# Substitutions in a minibinder against lysozyme g

Target, lysozyme g from Euteleosteomorpha: MAFLWAWLGDFMKVKSKYGDIMEVKTTGASKETADADGHARGYSGVTASERMAEYDKDDINNYIDIIREVGKEYEIAPALICGIISRETRGGRAIRKPSPPIVPKQGWGDYGRGFGLMQVDVDPNGGNHKRRGEWDSETHLEQATGILIDFINEIKDKFPDCTEEQQLKGGIAAYNQGIGAIHSLCKRVDENTTGKDYSNDVVARAQWYHNNLV

Starting binder: DDEEIYIVEYVKDGNEYDFMLRRKGDSPELEIYVTYQPDEDEEFEFDDEFRAEMERRFDELRQ

Structure prediction before any mutation:
Amino acid sequence: MAFLWAWLGDFMKVKSKYGDIMEVKTTGASKETADADGHARGYSGVTASERMAEYDKDDINNYIDIIREVGKEYEIAPALICGIISRETRGGRAIRKPSPPIVPKQGWGDYGRGFGLMQVDVDPNGGNHKRRGEWDSETHLEQATGILIDFINEIKDKFPDCTEEQQLKGGIAAYNQGIGAIHSLCKRVDENTTGKDYSNDVVARAQWYHNNLV
Amino acid sequence: DDEEIYIVEYVKDGNEYDFMLRRKGDSPELEIYVTYQPDEDEEFEFDDEFRAEMERRFDELRQ
């Protein structure tokens, strides 16, 4: 009996080691992000994030099986992967077309600096990754999710006294701007992120996907 | 003053590679970075023929 309870305790510890995405505090998208979307124009905050997430739902659903497999493999909420894909590429729509002469085939964004559904950073002056797999593949999602988890772990080391939910949110912000841009988990975690709302918006989208898709 | 970036595909011995070609401002130097190779442990050789080909592609793409 003690062996079984110890094993069950270890199983539950592994399932919760990155915090609970549904308990992460969020203020949603900035008005600037929502206005640029066009589909959420006139909205801000969590409502704007939810409208953008809902708009992207069918595109995200094309990949739901591999998103769930990667979430299970890496022990991170599949809904968070959905939220990042929505924010980064609108479910892939933003990168589905080539942009010659800069980008000769689909799957590239940010003028050739970002690759795939989750925008792995190949810029030598940034993330300096080599892309793995096709832009919409399980291999790509595995690479990108591993990068996210590396940031979460770096944030845990940098801010060990914060809650797991604060550390998860900090890791999401770092995914956008890198660890060096994150100076506090209590205030202005997004101050250096794109739109100054990246982690707030991603979390709000992820919470919507948790309730409405995964 | 600006940088120019192009992603190019390259085939060698039946293998597909991706490179980033970059030039900053008026620098005469073309920077070449491997962004994809099929064997992660490969050290792709940037010999003179390869560099000349990348220079030609860069010049064509910027027009």
């Amino acid at each position: 009996m003690a062996f079984l309870w110890a094993w069950l305790g270890d199983f539950m510890k592994v399932k919760s080691k990155y915090g609970d995405i549904m308990e992460v505090k969020t203020t949603g998208a900035s008005k600037e992000t929502a206005d640029a979307d066009g589909h959420a124009r006139g909205y801000s905050g969590v409502t704007a994030s939810e409208r953008m997430a809902e708009y992207d739902k069918d595109d995200i659903n094309n990949y739901i099986d591999i998103i769930r497999e990667v979430g299970k493999e890496y022990e991170i909420a599949p809904a968070l992967i959905c939220g990042i894909i929505s924010r980064e590429t609108r479910g892939g729509r933003a990168i589905r077309k080539p942009s010659p002469p800069i980008v000769p085939k689909q799957g590239w964004g940010d003028y050739g600096r970002g690759f795939g559904l989750m925008q792995v950073d190949v810029d030598p002056n940034g993330g300096n990754h080599k892309r793995r797999g096709e832009w919409d593949s399980e291999t790509h999602l595995e690479q990108a999710t591993g990068i996210l988890i590396d940031f979460i772990n770096e944030i845990k080391d940098k801010f060990p006294d914060c809650t797991e939910e604060q550390q998860l949110k900090g890791g999401i912000a770092a995914y956008n701007q890198g660890i060096g841009a994150i100076h506090s988990l209590c205030k202005r975690v997004d101050e250096n992120t794109t739109g100054k709302d990246y982690s707030n918006d991603v979390v709000a989208r992820a919470q919507w996907y948790h309730n409405n898709l995964v | 003053d600006d940088e120019e970036i192009y992603i190019v595909e390259y085939v060698k011995d039946g293998n597909e590679y991706d490179f980033m070609l970059r030039r900053k401002g008026d620098s005469p130097e073309l920077e070449i970075y491997v962004t994809y190779q099929p064997d992660e442990d490969e050290e792709f050789e940037f010999d003179d023929e390869f560099r000349a080909e990348m220079e030609r592609r860069f010049d064509e793409l910027r027009q």

Both the structures and the effects on binding described here come from computed models of the complex, not from measurements.

## The binder's strands and the target's loops

The first variant makes the binder substitutions I7->L and T35->I, and its predicted stability is about unchanged. In strand 1, L7 keeps the backbone hydrogen bond to target I102 and the contact with target W108, trading target G112 for P104. In strand 3, I35 adds a contact with W108. The starting binder remains the working design.

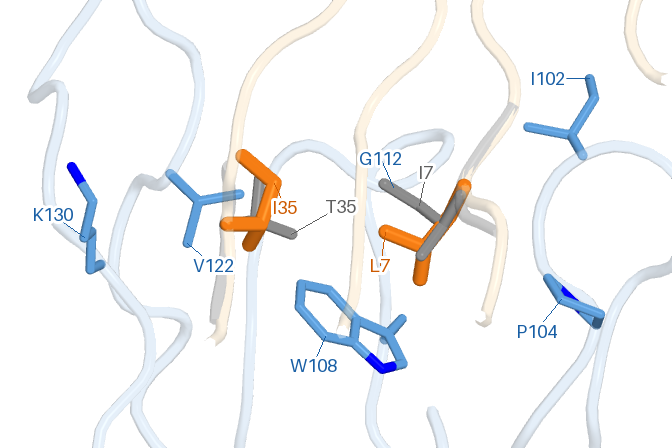
I7->L and T35->I, with old side chains gray, new ones orange, and target residues including I102, W108 and V122 blue. Only one of the repeated predictions is pictured each time, with dashes for its possible hydrogen bonds; only those that persist from model to model count as bonds in the text.

Together, I7->Y, D18->Y and T35->L are predicted to destabilize the complex greatly. No reliable binding arrangement emerges, so the new contacts are unknown. Larger side chains may crowd target W108, and tyrosine cannot keep binder D18's salt bridge to target R131.

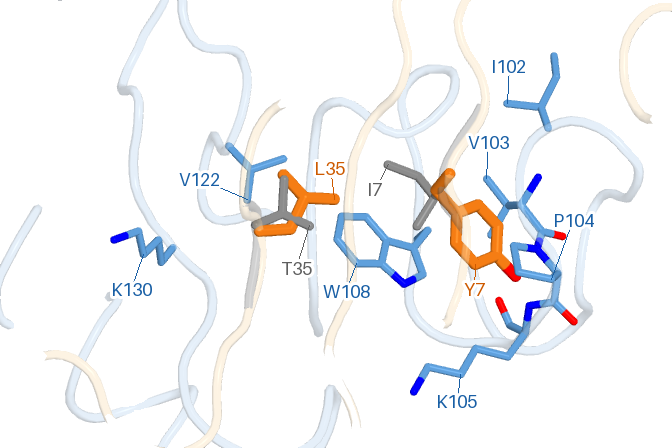
I7->Y and T35->L laid onto the working design's pose, near target I102, W108 and V122.

With I5->R and E9->T, predicted stability holds about level. Binder I5 only grazes the target, whereas R5 hydrogen-bonds to the backbone of target Y111 and lies against the like-charged target R113, which loses its salt bridge to binder E3. T9 replaces a salt bridge to target K105 with a hydrogen bond. Gains and losses may cancel, and neither substitution is kept.

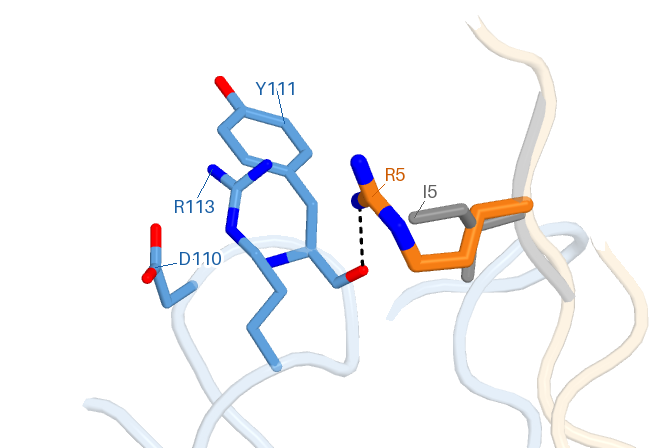
I5->R beside target D110, Y111 and R113.

Combining E3->R, I5->E and R22->Y is predicted to destabilize the complex severely, leaving the binder's placement uncertain. Binder E3 normally pairs with target R113, and binder R22 with target D123. Reversing one charge and removing the other probably costs both salt bridges.

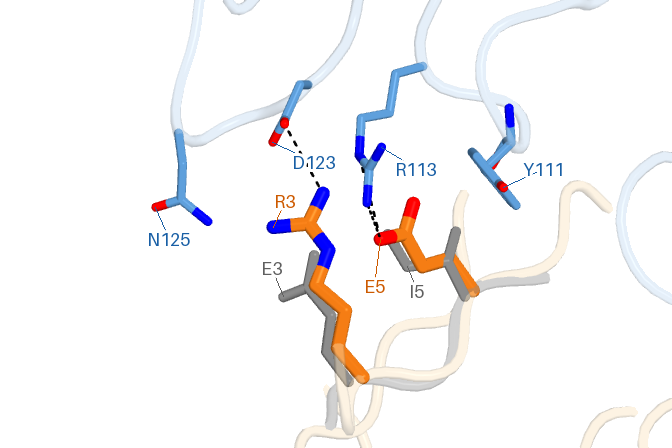
I5->E and E3->R near target Y111, R113 and D123.

For Y6->L, D18->Y and Y36->Q, the prediction is a less stable complex, with no dependable docking. Binder Y6 ordinarily rests on target P101 and I102, and binder Y36 on target R131. Aromatic rings offer broad faces to proline and arginine, so their removal may hurt, as may losing the charge at position 18.

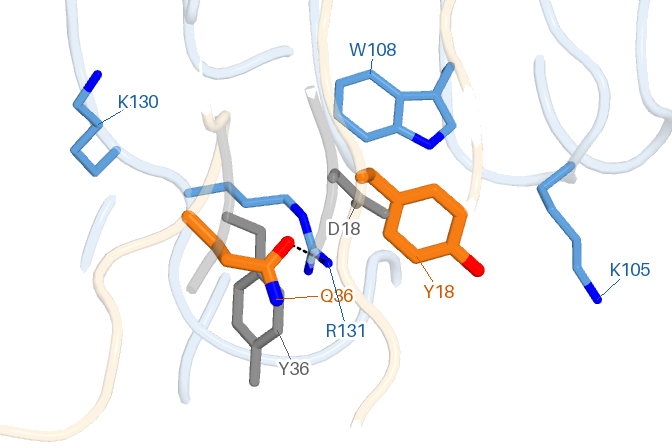
D18->Y and Y36->Q near target W108, K130 and R131.

## Around target W108 and R131

T35->V alone is predicted to stabilize the complex, and it enters the working design. Valine keeps threonine's contact with target V122 and backbone hydrogen bond to target R131, and it also reaches target W108. Elsewhere, binder I5 settles against target R113. Exchanging a hydroxyl for a methyl preserves the branched shape, and probably suits these nonpolar neighbors better.

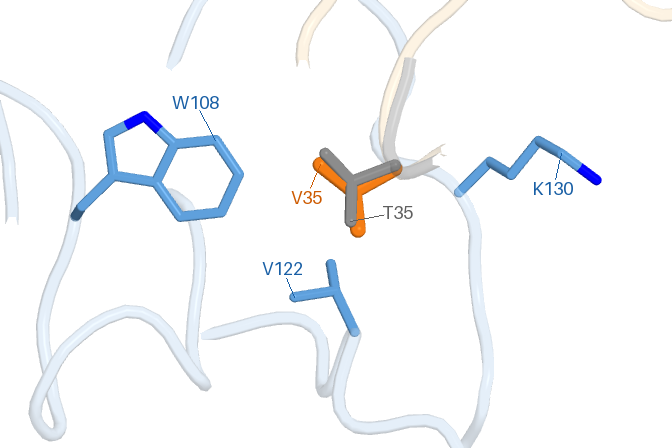
T35->V with target W108, V122 and K130.

D18->N with E49->D is predicted to stabilize the complex further, and both carry forward. N18 still lies against target W108, but meets target R131 through a hydrogen bond instead of a salt bridge. Binder E9 gains contact with target P104, and binder E16 pairs with target K105. A neutral amide may sit more comfortably beside tryptophan. Position 49, in the binder's helix, has no lasting target contact, though its contribution cannot be excluded.

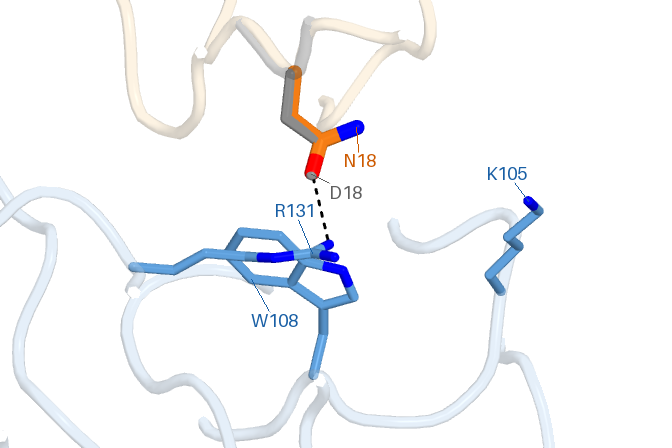
D18->N with target K105, W108 and R131.

The variant N18->Y, K24->N and A52->Q brings a large predicted destabilization. Y18 touches target W108 but loses the hydrogen bond to target R131, and binder E9 leaves target P104. Binder position 24 gives up a faint contact with target N125, while 52 stays off the interface. The lost hydrogen bond is a plausible cause, though it is not isolated.

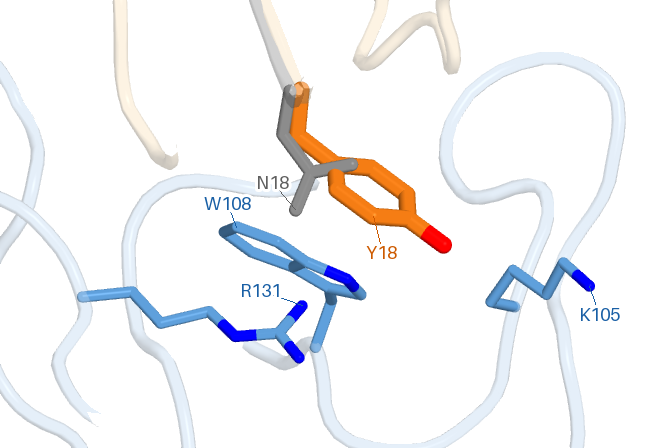
N18->Y with target K105, W108 and R131.

## The binder's loop after strand 3

E9->D, Q37->R and E40->M are predicted to destabilize the complex sharply, and no clear binding mode remains. Aspartate shortens the reach toward target K105, methionine cannot form E40's salt bridge to target R132, and arginine puts positive charge near target K130. Any of these could contribute.

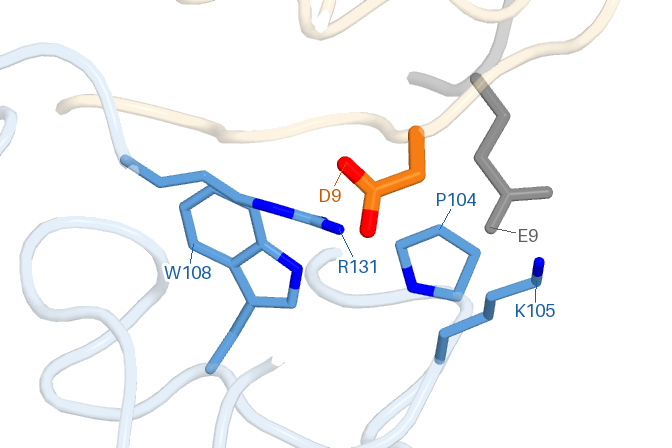
E9->D laid onto the working design's pose, near target P104 and K105.

Q37->F by itself is predicted to destabilize the complex greatly. Binder Q37 only brushes target K130, and the variant cannot be placed reliably, so contacts do not explain the loss. Perhaps a bulky ring disturbs the loop's shape.

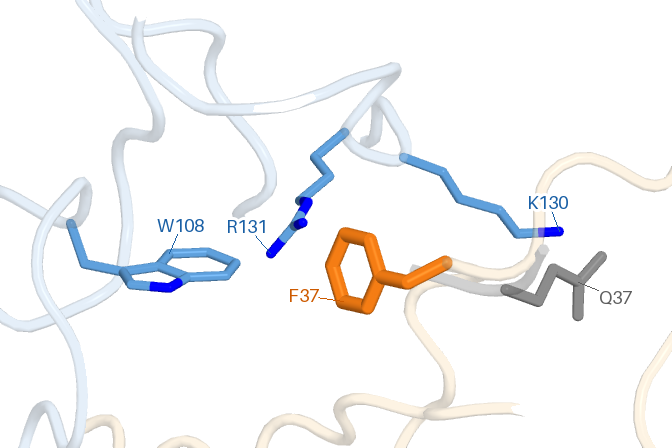
Q37->F laid onto the working design's pose, near target W108, K130 and R131.

Pairing Q37->W with E40->Q also gives a far less stable predicted complex, without a trustworthy arrangement. Another large ring at 37 may be enough to cause this, and neutral Q40 additionally gives up the charge that pairs with target R132.

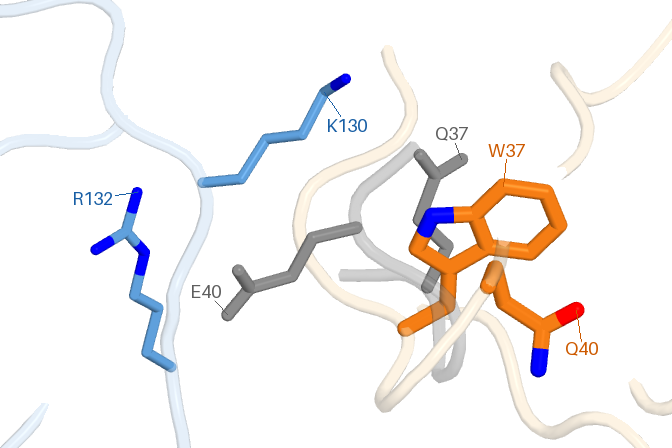
E40->Q and Q37->W laid onto the working design's pose, beside target K130 and R132.

## Around target P101, R113 and P124

When Y6->H, R22->H and L61->K are combined, predicted stability falls steeply and the docking becomes uncertain. Histidine offers target P101 and I102 a smaller ring than tyrosine does. Being short and mostly neutral, it is also a poor substitute for arginine opposite target D123. Binder L61 has only a glancing contact with P101 to lose.

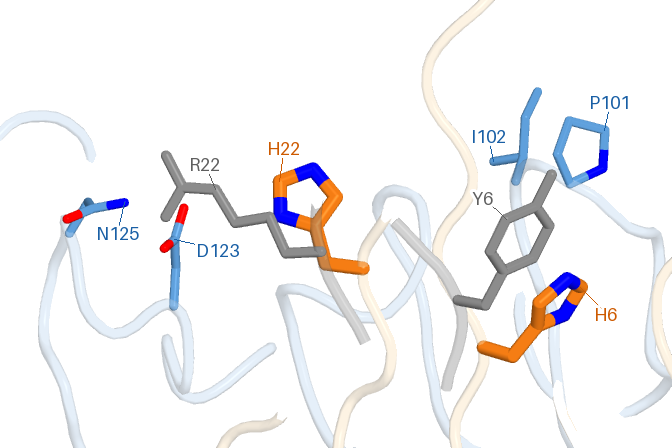
R22->H and Y6->H with target P101, I102, D123 and N125.

I5->L, Y33->N and E45->D are predicted to stabilize the complex, and all three join the working design. L5 rests on target R113 and N33 on target P124, as their predecessors do, while D45 has no persistent target contact. Binder M20 newly touches target V122, which suggests a small adjustment in fit, but no single substitution can take the credit.

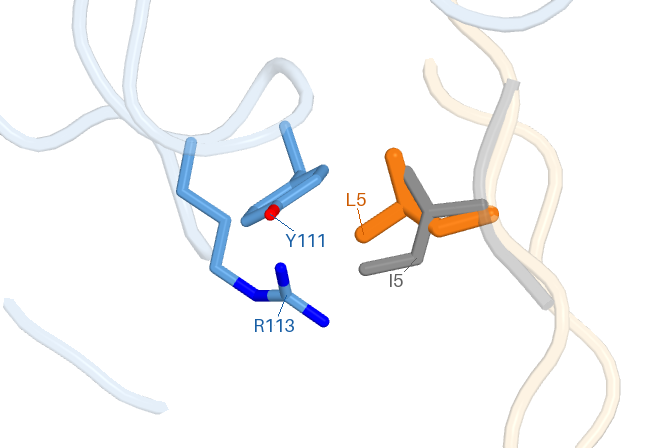
I5->L beside target Y111 and R113.

## Along target K105 and K130 to R132

A variant with V35->M, Y36->D and E40->Q is predicted to destabilize the complex heavily, with no convincing placement. Methionine may be too long for the space by target W108 and V122. The other substitutions remove the ring against target R131 and the charge facing target R132.

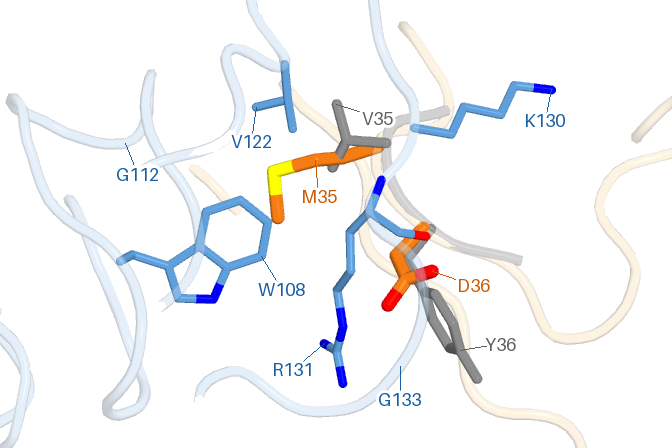
V35->M and Y36->D laid onto the working design's pose, near target W108, V122 and R131.

V34->L leaves predicted stability essentially as it is, and is not adopted. Both side chains lie against target K130, so the extra carbon finds no new partner, while binder M20 loses contact with target P124.

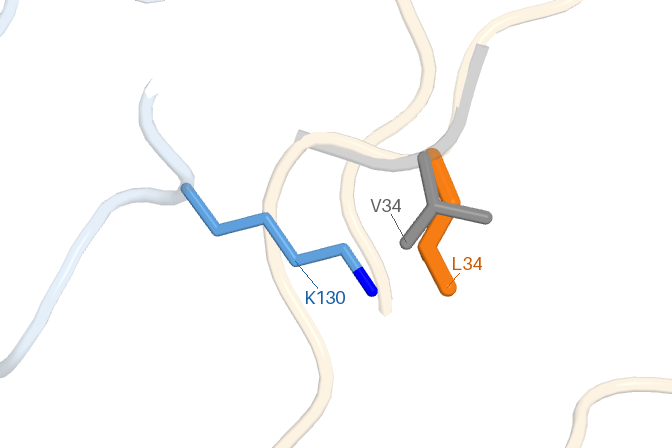
V34->L beside target K130.

Made together, E9->V, R23->K and V34->L are predicted to stabilize the complex, and all are kept. V9 still touches target K105 but loses the salt bridge and the contact with target P104. L34 now only skims target K130, binder K23 has no steady partner, and binder M20 shifts from target P124 to D123. Since V34->L alone changes little, the gain probably involves the other substitutions, but the contacts do not explain it.

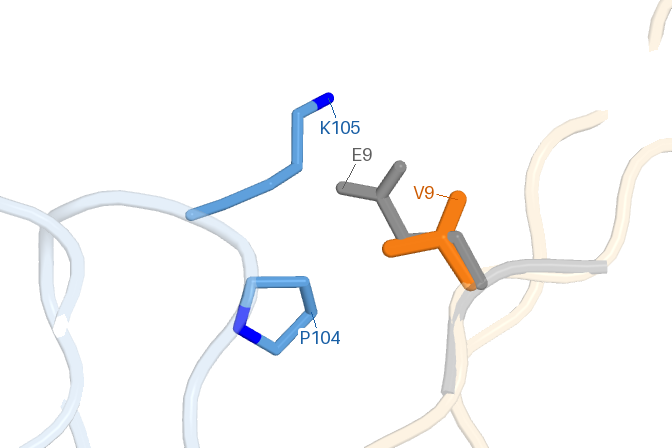
E9->V beside target P104 and K105.

N33->L with Y36->W is predicted to destabilize the complex strongly, leaving no well-defined docking, and both are dropped. Tryptophan may be too large where tyrosine meets target R131, or leucine may fit poorly at target P124, although both tyrosine and asparagine are accepted there.

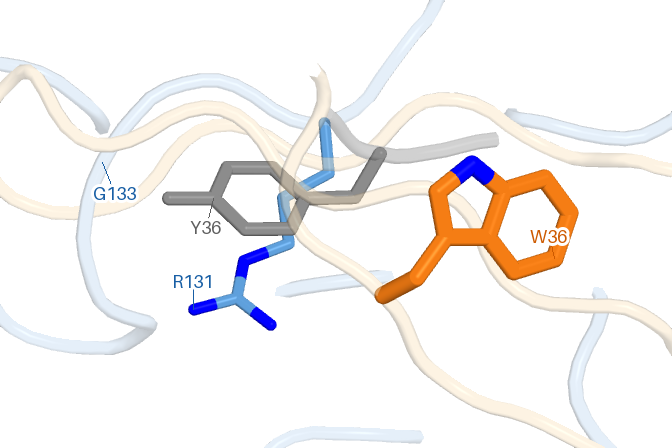
Y36->W laid onto the working design's pose, near target R131 and G133.

## The whole interface

The best design carries I5->L, E9->V, D18->N, R23->K, Y33->N, V34->L, T35->V, E45->D and E49->D. Its modelled interface is well defined, and its complex is predicted to be far more stable than the starting one.

Final binder: DDEELYIVVYVKDGNEYNFMLRKKGDSPELEINLVYQPDEDEEFDFDDDFRAEMERRFDELRQ

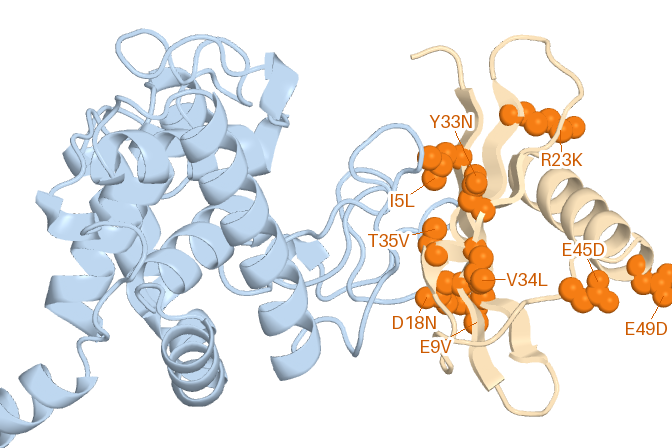
The final complex, with the target pale blue, the binder pale orange, and side chains that differ from the start as orange spheres.

The predictions favor a binder held by backbone hydrogen bonds from position 7 to target I102 and from position 35 to target R131. Compact side chains suit this region: isoleucine at 7 and asparagine at 18 against target W108, and valine at 35 against target V122. Valine at 35 is the only gain isolated by a single substitution, although its W108 contact does not persist in the final model.

Around this center, the favored designs keep binder Y6 on target P101 and I102, and binder Y36 on target R131. Binder E3, E16 and E40 pair with target R113, K105 and R132 respectively, and binder R22 pairs with target D123. Binder position 9 can do without a charge, and position 33 without a ring.

The clearest thing to avoid is a large ring in place of binder Q37. The predictions also disfavor tyrosine at 18, leucine or methionine at 35, and replacing binder E3, Y6, R22, Y36 or E40, though that evidence comes only from combined substitutions.